# Side-chain changes in a nanobody against a bacterial SET domain methyltransferase

The target, a bacterial SET domain-containing protein-lysine N-methyltransferase: MQRESDSYLTPKAESRRKPNGQMGIFAREPIARDEIVAVWGGEILTRAELEQLPERYQQYTMQVEEDFFLGGLGEDATNYFNHSCDPNVGLEGQMVLRALRNIAPEEEICFDYATCDGSAYDEFECHCGAPSCRKRVTGNDWRIPELWEKYRGYFLPYLQRRIDRLKP

The starting nanobody: QLQLVESGGGLVQAGGSLRLSCTASGSRNIMGWFRQGPGKEREFVAVIRLSDGKLYYVDSVKGRFTISRDNAKNTLYLQMNSLKSEDTAVYYCAAKDVYYTYYAYWGKGTRVTVSS

A model of the two together, with the target as the first chain:
């Protein structure tokens, strides 16, 4: 079976346009706790290479190390995972999104960008609606101590190394 | 603030039927039924998308349960036939807001007990 992209997205999910015009990934079937939802592939870019991409492609990247980013290949569905301050998937290792709990049909599938973003390249006001919403997503959210326990095992390794240096 | 009130739970013998009702104070495009059995996580049972009538059922209830809606009464139903002991749970009515990532509105639940 041939895939249309370098990334895997579970057939239980699909991209959709939201009422506000933005794209998102939604469950079209129930997804059980611990199921793999996505596995990202694509190109590895340096920060300098990221800055040289056309703006629309820069939006489809994810920071994976201090100066390295994953993405830049184009517009496949796995580019559309949005942020939530109360996510239903977690970023496991470098490239796997795994369900943190049972996900019902019609839920939007989101992860917390604090677990991968360590610089100011993608900051915005958050409208996720969760009671725990931080209201603003920043490249410094990984510094928030409450998130360290909340997302134990789900910070990218480079951010976990930063966090470990902040702990006594 | 959307209010959801379930009714219709009770004790029923295996093989029997029950009909659950959920009266809503307003309408939402995505509504459904969830359940939580003893010692288990809450799980999806059936969901309806009102805009196009798309129906979702967890595999364990397909062919036995039917979700439906009376738009005039703002009432969501779950017809449960051929009940099994595994269907014993507290059943919750829930609705999704169009702008939120999750099911934001929940009723208090109605208990269903299936005796063998």
């Amino acid at each position: 079976m041939q895939r249309e992209s370098d990334s895997y997205l579970t057939p239980k999910a699909e991209s959709r346009r939201k009422p506000n015009g933005q794209m998102g990934i939604f469950a079209r079937e129930p997804i059980a706790r611990d199921e793999i939802v996505a596995v990202w592939g694509g190109e590895i870019l340096t920060r300098a290479e990221l800055e040289q991409l056309p703006e629309r492609y820069q939006q489809y990247t994810m920071q994976v190390e201090e100066d390295f980013f994953l993405g830049g290949l184009g517009e496949d569905a796995t580019n559309y995972f949005n942020h939530s301050c109360d996510p239903n998937v977690g970023l496991e290792g470098q490239m796997v999104l795994r369900a943190l709990r049972n996900i019902a049909p019609e839920e939007e599938i989101c992860f917390d960008y604090a677990t991968c973003d360590g610089s100011a390249y993608d900051e915005f006001e958050c409208h996720c609606g969760a009671p725990s919403c931080r209201k603003r997503v920043t490249g410094n959210d990984w510094r928030i101590p409450e998130l360290w326990e909340k997302y134990r095992g789900y910070f990218l390794p480079y951010l976990q190394r930063r966090i470990d240096r902040l702990k006594p | 603030q959307l209010q959801l009130v379930e009714s219709g739970g009770g004790l029923v013998q295996a093989g029997g039927s029950l009909r659950l009702s959920c009266t809503a104070s307003g309408s939402r495009n995505i509504m459904g039924w969830f359940r939580q059995g003893p010692g288990k996580e809450r799980e999806f049972v059936a969901v309806i998308r009102l805009s196009d009538g798309k129906l979702y059922y967890v595999d364990s209830v397909k062919g036995r349960f039917t979700i439906s809606r009376d738009n005039a009464k703002n009432t969501l139903y779950l017809q449960m036939n051929s009940l099994k002991s595994e269907d014993t749970a507290v059943y919750y009515c829930a609705a999704k807001d169009v702008y939120y990532t999750y099911y934001a509105y929940w009723g208090k639940g109605t208990r269903v007990t299936v005796s063998s």

The site is mostly loop. It includes the target's acidic stretch from Ala104 to Glu108, Asp86 and the segment from His127 to Pro131, along with Arg16 on a strand and Pro19 just beyond it.

All structures here are models, and the effects on binding are computed from them rather than measured. Numbering is sequential along each chain and follows no antibody scheme. Each variant is compared with its parent, the best design up to that point.

## 1. Isoleucine 30 to leucine, arginine 49 to tyrosine

After these two mutations, the binder is predicted to lose affinity. Neither it nor the parent can be placed reliably on the target, so contacts cannot explain the loss.

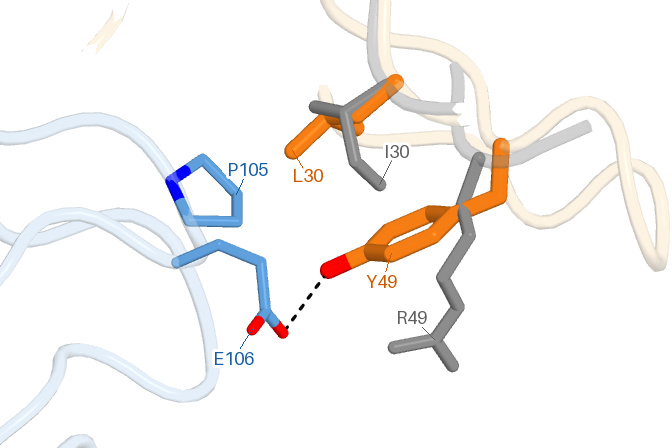
Leu30 and Tyr49 near target Pro105 and Glu106, with the parent laid onto the new pose, old side chains gray, new ones orange and target residues blue. In every panel, a dashed line is a polar contact in that particular model; the text goes by what most predictions agree on, which may be fewer bonds.

## 2. Tyrosine 103 to tryptophan

Tryptophan appears detrimental to predicted binding. It enlarges the ring and removes the hydroxyl, but with the pose still uncertain we cannot tell which matters.

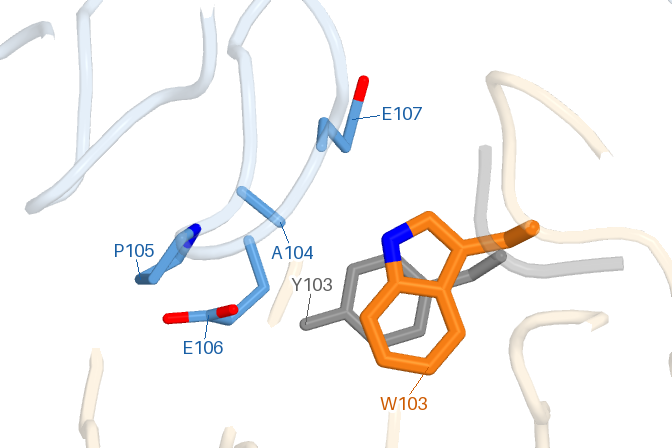
Tyrosine 103 to tryptophan, beside target Ala104 through Glu107.

## 3. Arginine 49 to methionine, tyrosine 56 to arginine

Taken together, these mutations appear to disfavor binding in the model. Again there is no dependable pose to interpret, and the starting design remains the parent.

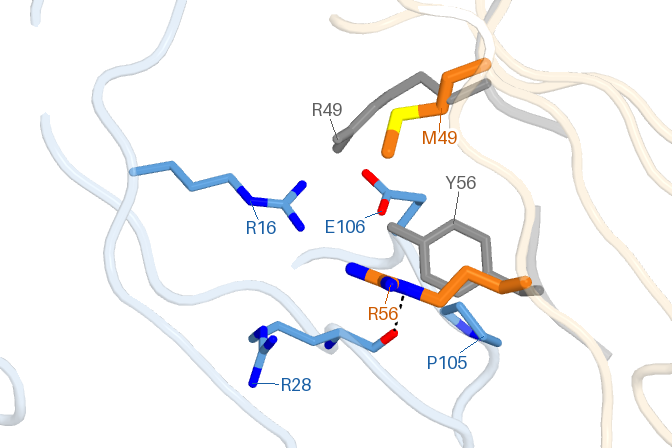
The new Met49 and Arg56, with target Arg16, Arg28, Pro105 and Glu106.

## 4. Tyrosine 103 to threonine

With threonine here, the binder is expected to show lower affinity than the parent. Both a larger and a smaller residue now trail tyrosine, which suggests a specific fit, although the poses are too uncertain to show one.

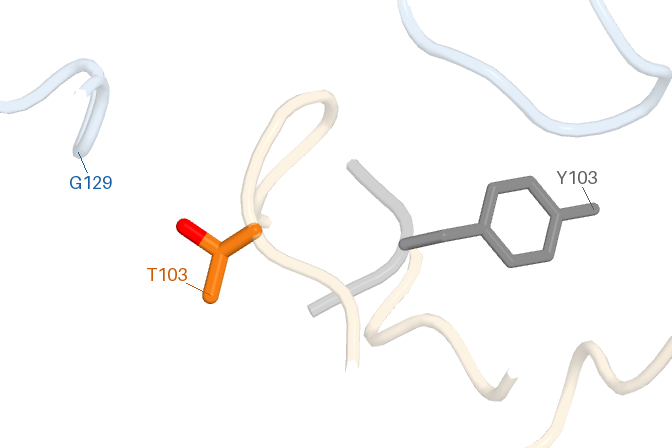
Tyrosine 103 to threonine near target Gly129, with the parent laid onto the new pose.

## 5. Valine 98 to glutamate

Glutamate appears beneficial to predicted binding. The nanobody now takes a well-defined pose, with its Glu98 against target Pro19. That contact does not obviously call for an acid, and valine's placement is unknown, so the cause stays open. Glu98 is carried forward.

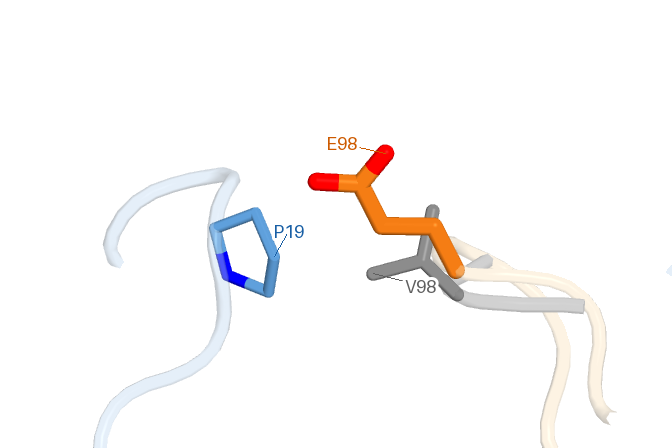
Valine 98 to glutamate, beside target Pro19.

## 6. Arginine 49 to histidine, tyrosine 103 to lysine

As a pair, these mutations strongly disfavor computed binding. In the parent, Arg49 forms a salt bridge with target Glu106, despite lying near the target's positive Arg16. Binder Tyr103 rests on target Ala104 and Glu107 and hydrogen-bonds to the backbone of Pro105.

The variant has no reliable pose. Histidine is shorter than arginine and mostly neutral, while lysine lacks tyrosine's flat ring, so either could be responsible.

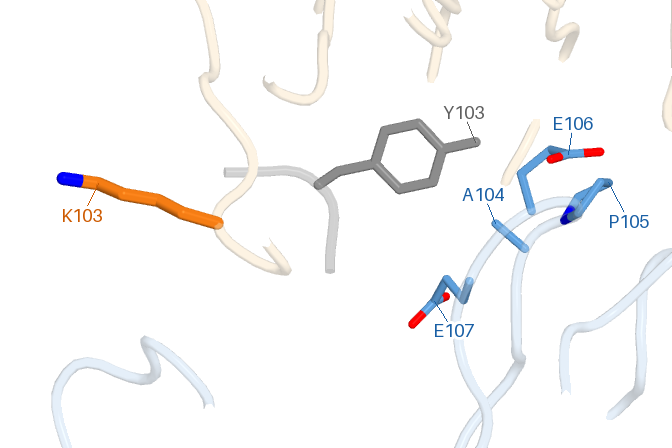
Tyrosine 103 to lysine beside target Ala104 through Glu107, with the variant laid onto the parent's pose.

## 7. Arginine 49 to lysine, tyrosine 99 to methionine

After both mutations, predicted affinity is about level with the parent's. Lys49 keeps the salt bridge to target Glu106 and stays near target Arg16, suggesting that either long cation can serve. Binder residue 99 trades a glancing contact with target Pro19 for one with His127. Binder Phe44 and Tyr102 lose their packing on target Ala104 and Gly129, respectively. The parent stays.

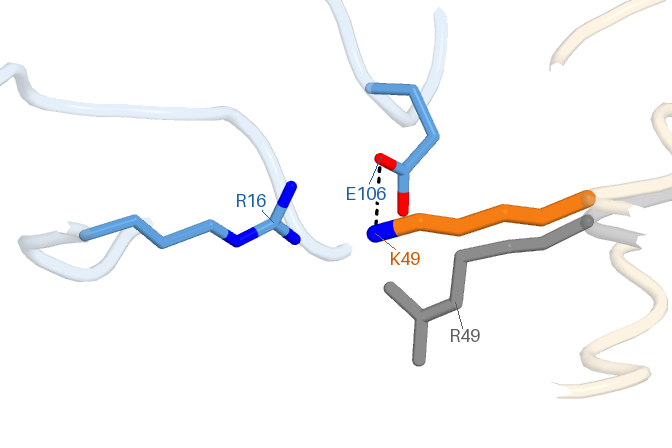
Arginine 49 to lysine, with target Arg16 and Glu106.

## 8. Tyrosine 102 to arginine

Arginine appears beneficial to modelled binding. The tyrosine lies against target Gly129 and Ala130 and hydrogen-bonds to the Gly129 backbone. Arginine instead makes a salt bridge with target Asp86, which plausibly outweighs the repulsion from lying against the target's Arg101.

Its neighbors adjust too. Binder Tyr100 gains packing and a hydrogen bond with Asp86, and binder Lys96 meets target Glu107, while binder Thr101 loses a backbone hydrogen bond to target Glu108. Arg102 joins Glu98 in the parent.

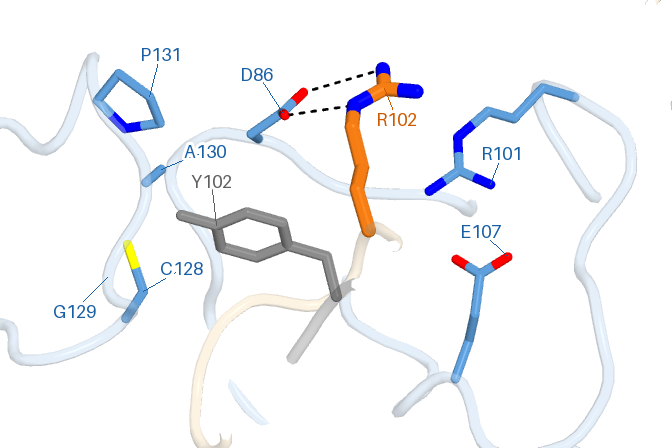
Tyrosine 102 to arginine, with target Asp86, Arg101, Gly129 and Ala130.

## 9. Leucine 50 to tryptophan, arginine 102 to tyrosine

Together, these mutations are predicted to disfavor binding strongly. Neither side chain at binder position 50 makes a lasting target contact. The restored Tyr102 lies on target Ala130, but the Asp86 salt bridge goes, as do the contacts that binder Tyr100 and Lys96 had gained. Given variant 8, the reversal probably explains at least part of the loss, though tryptophan may add its own cost.

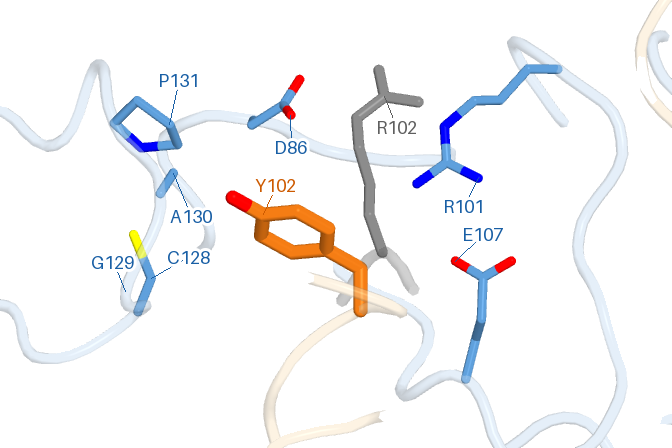
Arginine 102 to tyrosine, with target Asp86, Arg101 and Ala130.

## 10. Tyrosine 56 to aspartate, tyrosine 103 to phenylalanine

With these two mutations, the binder is expected to show a large loss in affinity. The parent's Tyr56 covers target Arg28, Pro105 and Glu106 and hydrogen-bonds to that glutamate, whereas the variant's pose is unresolved. Aspartate would remove the ring and bring one acid near another. Phenylalanine lacks the hydroxyl that presumably links binder Tyr103 to the Pro105 backbone. The two effects cannot be separated here.

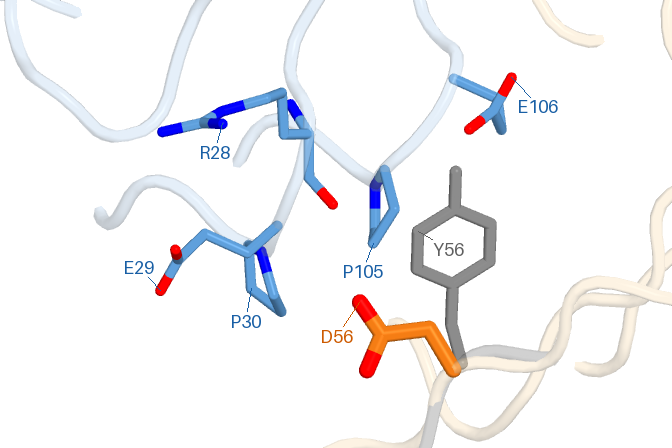
Tyrosine 56 to aspartate, with target Arg28, Pro105 and Glu106.

## 11. Tyrosine 100 to threonine, threonine 101 to glycine

This pair appears beneficial to computed binding, and the pose shifts. Binder Tyr100 spans target Asp86 and Gly129 through Pro131, while the smaller Thr100 sits on Cys128. Binder Thr101 contacts target Cys110 and the Asp86 backbone, while Gly101 makes a backbone-to-backbone hydrogen bond with target Glu108.

Binder Lys96 leaves target Glu107 and hydrogen-bonds to the Glu106 backbone, coming near Arg16, and binder Tyr99 settles on target Pro19. The binder's Arg49 and Arg102 lose some packing. Perhaps a slimmer loop seats more easily, but neither mutation can take sole credit. Both are carried forward.

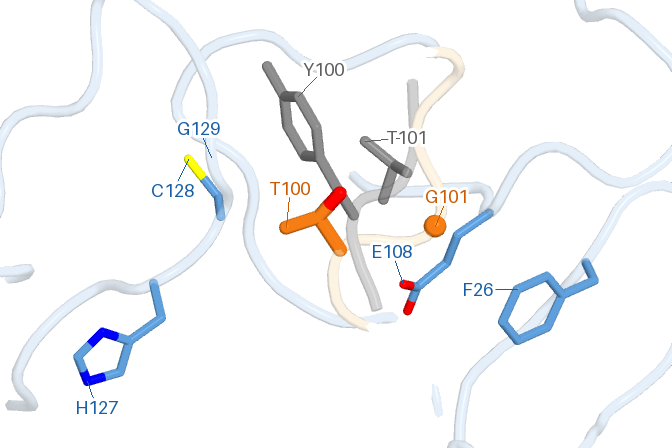
The new Thr100 and Gly101 near target Glu108 and Cys128, with the parent laid onto the new pose.

## 12. Tyrosine 56 to glycine

Taken on its own, glycine appears to disfavor predicted binding. It removes the packing on target Pro105 and Glu106 and the hydrogen bond to Glu106. Binder Val47 now reaches Pro105, apparently without making up the difference. This single mutation supports a role for Tyr56 itself.

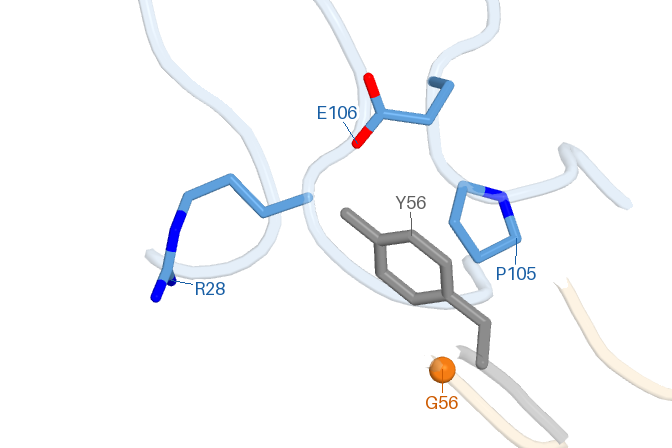
Tyrosine 56 to glycine, with target Arg28, Pro105 and Glu106.

## 13. Threonine 100 to leucine

With leucine, the binder is predicted to roughly match the parent's affinity. The contact moves from target Cys128 to Gly129, and binder Arg102 loses its salt bridge to target Asp86. Either the new packing compensates, or that bridge matters less in this pose than variant 8 would suggest. The parent keeps Thr100.

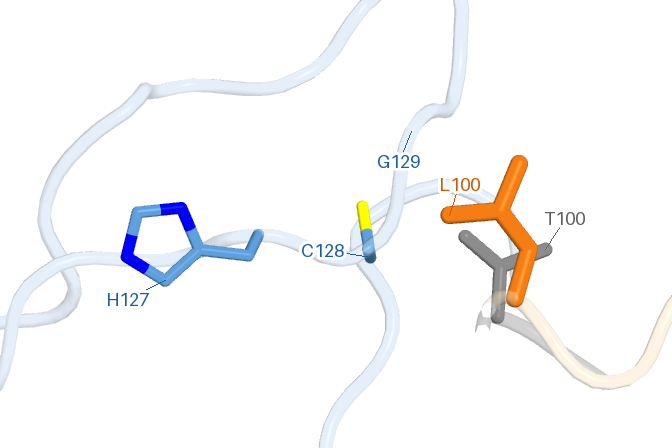
Threonine 100 to leucine, beside target His127, Cys128 and Gly129.

## 14. Glutamate 98 to methionine

Methionine appears detrimental to modelled binding. It lies against target Pro19, which Glu98 only grazes in this parent, while binder Phe44 loses contact with target Ala104. Since valine and methionine both trail glutamate, charge or polarity may matter more than packing here, although no contact shows how.

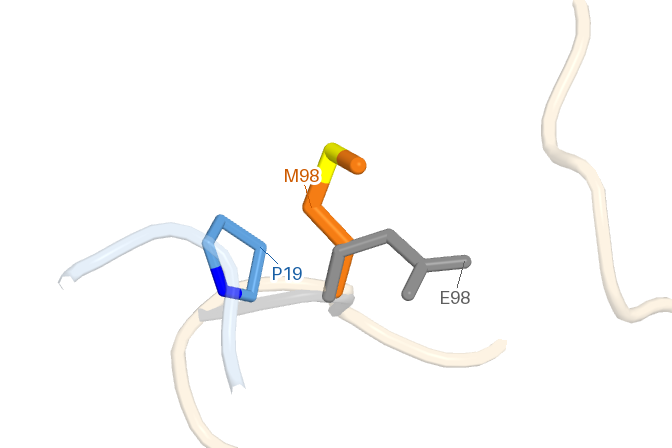
Glutamate 98 to methionine, beside target Pro19.

## 15. Threonine 100 to phenylalanine, glycine 101 to isoleucine

In combination, these mutations strongly disfavor predicted binding. Phe100 leaves target Cys128 to spread over Asp86 and Gly129 through Pro131, and Ile101 meets target Pro87, Asn88, Glu108 and Cys110. The pose shifts, and binder Arg49 and Tyr56 also gain packing.

However, the backbone hydrogen bond to target Glu108 is gone, along with binder Lys96's bond to target Glu106 and binder Phe44's contact with target Ala104. The added bulk seems to displace interactions worth more than the surface it covers.

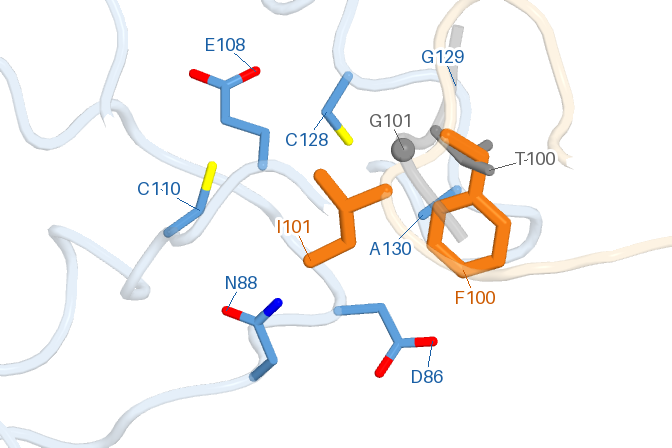
The new Phe100 and Ile101 near target Asp86, Asn88, Glu108 and Cys110, with the parent laid onto the new pose.

## What this target wants from a binder

Variant 11 is the best of the series, with predicted binding far better than the start's and a confidently modelled interface. It carries Glu98, Thr100, Gly101 and Arg102.

Its sequence: QLQLVESGGGLVQAGGSLRLSCTASGSRNIMGWFRQGPGKEREFVAVIRLSDGKLYYVDSVKGRFTISRDNAKNTLYLQMNSLKSEDTAVYYCAAKDEYTGRYAYWGKGTRVTVSS

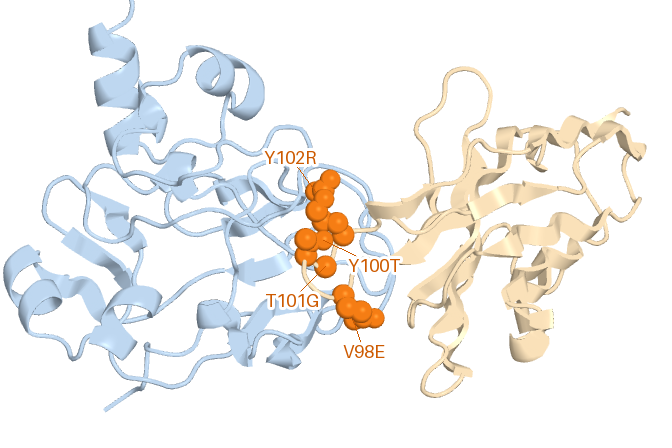
The final complex, with the target pale blue, the binder pale orange and side chains that differ from the start as orange spheres.

The predictions favor a binder built around the target's Ala104 to Glu108 loop. Target Glu106 takes a salt bridge from a long cation at binder position 49, hydrogen bonds from Tyr56 and Lys96, and packing from Ile30. The binder's aromatic Phe34, Phe44, Tyr56 and Tyr103 between them cover target Ala104 and Pro105. Elsewhere, binder Glu41 pairs with target Arg33, though no variant tests this.

In the binder's long third loop, the models prefer glutamate at 98 and arginine at 102, facing target Asp86. They also favor glycine at 101, its backbone bonded to target Glu108, in combination with threonine or leucine at 100. They argue against replacing Tyr56 or Tyr103, putting a hydrophobic residue at 98, or making both 100 and 101 bulky, even when that adds contact with the target.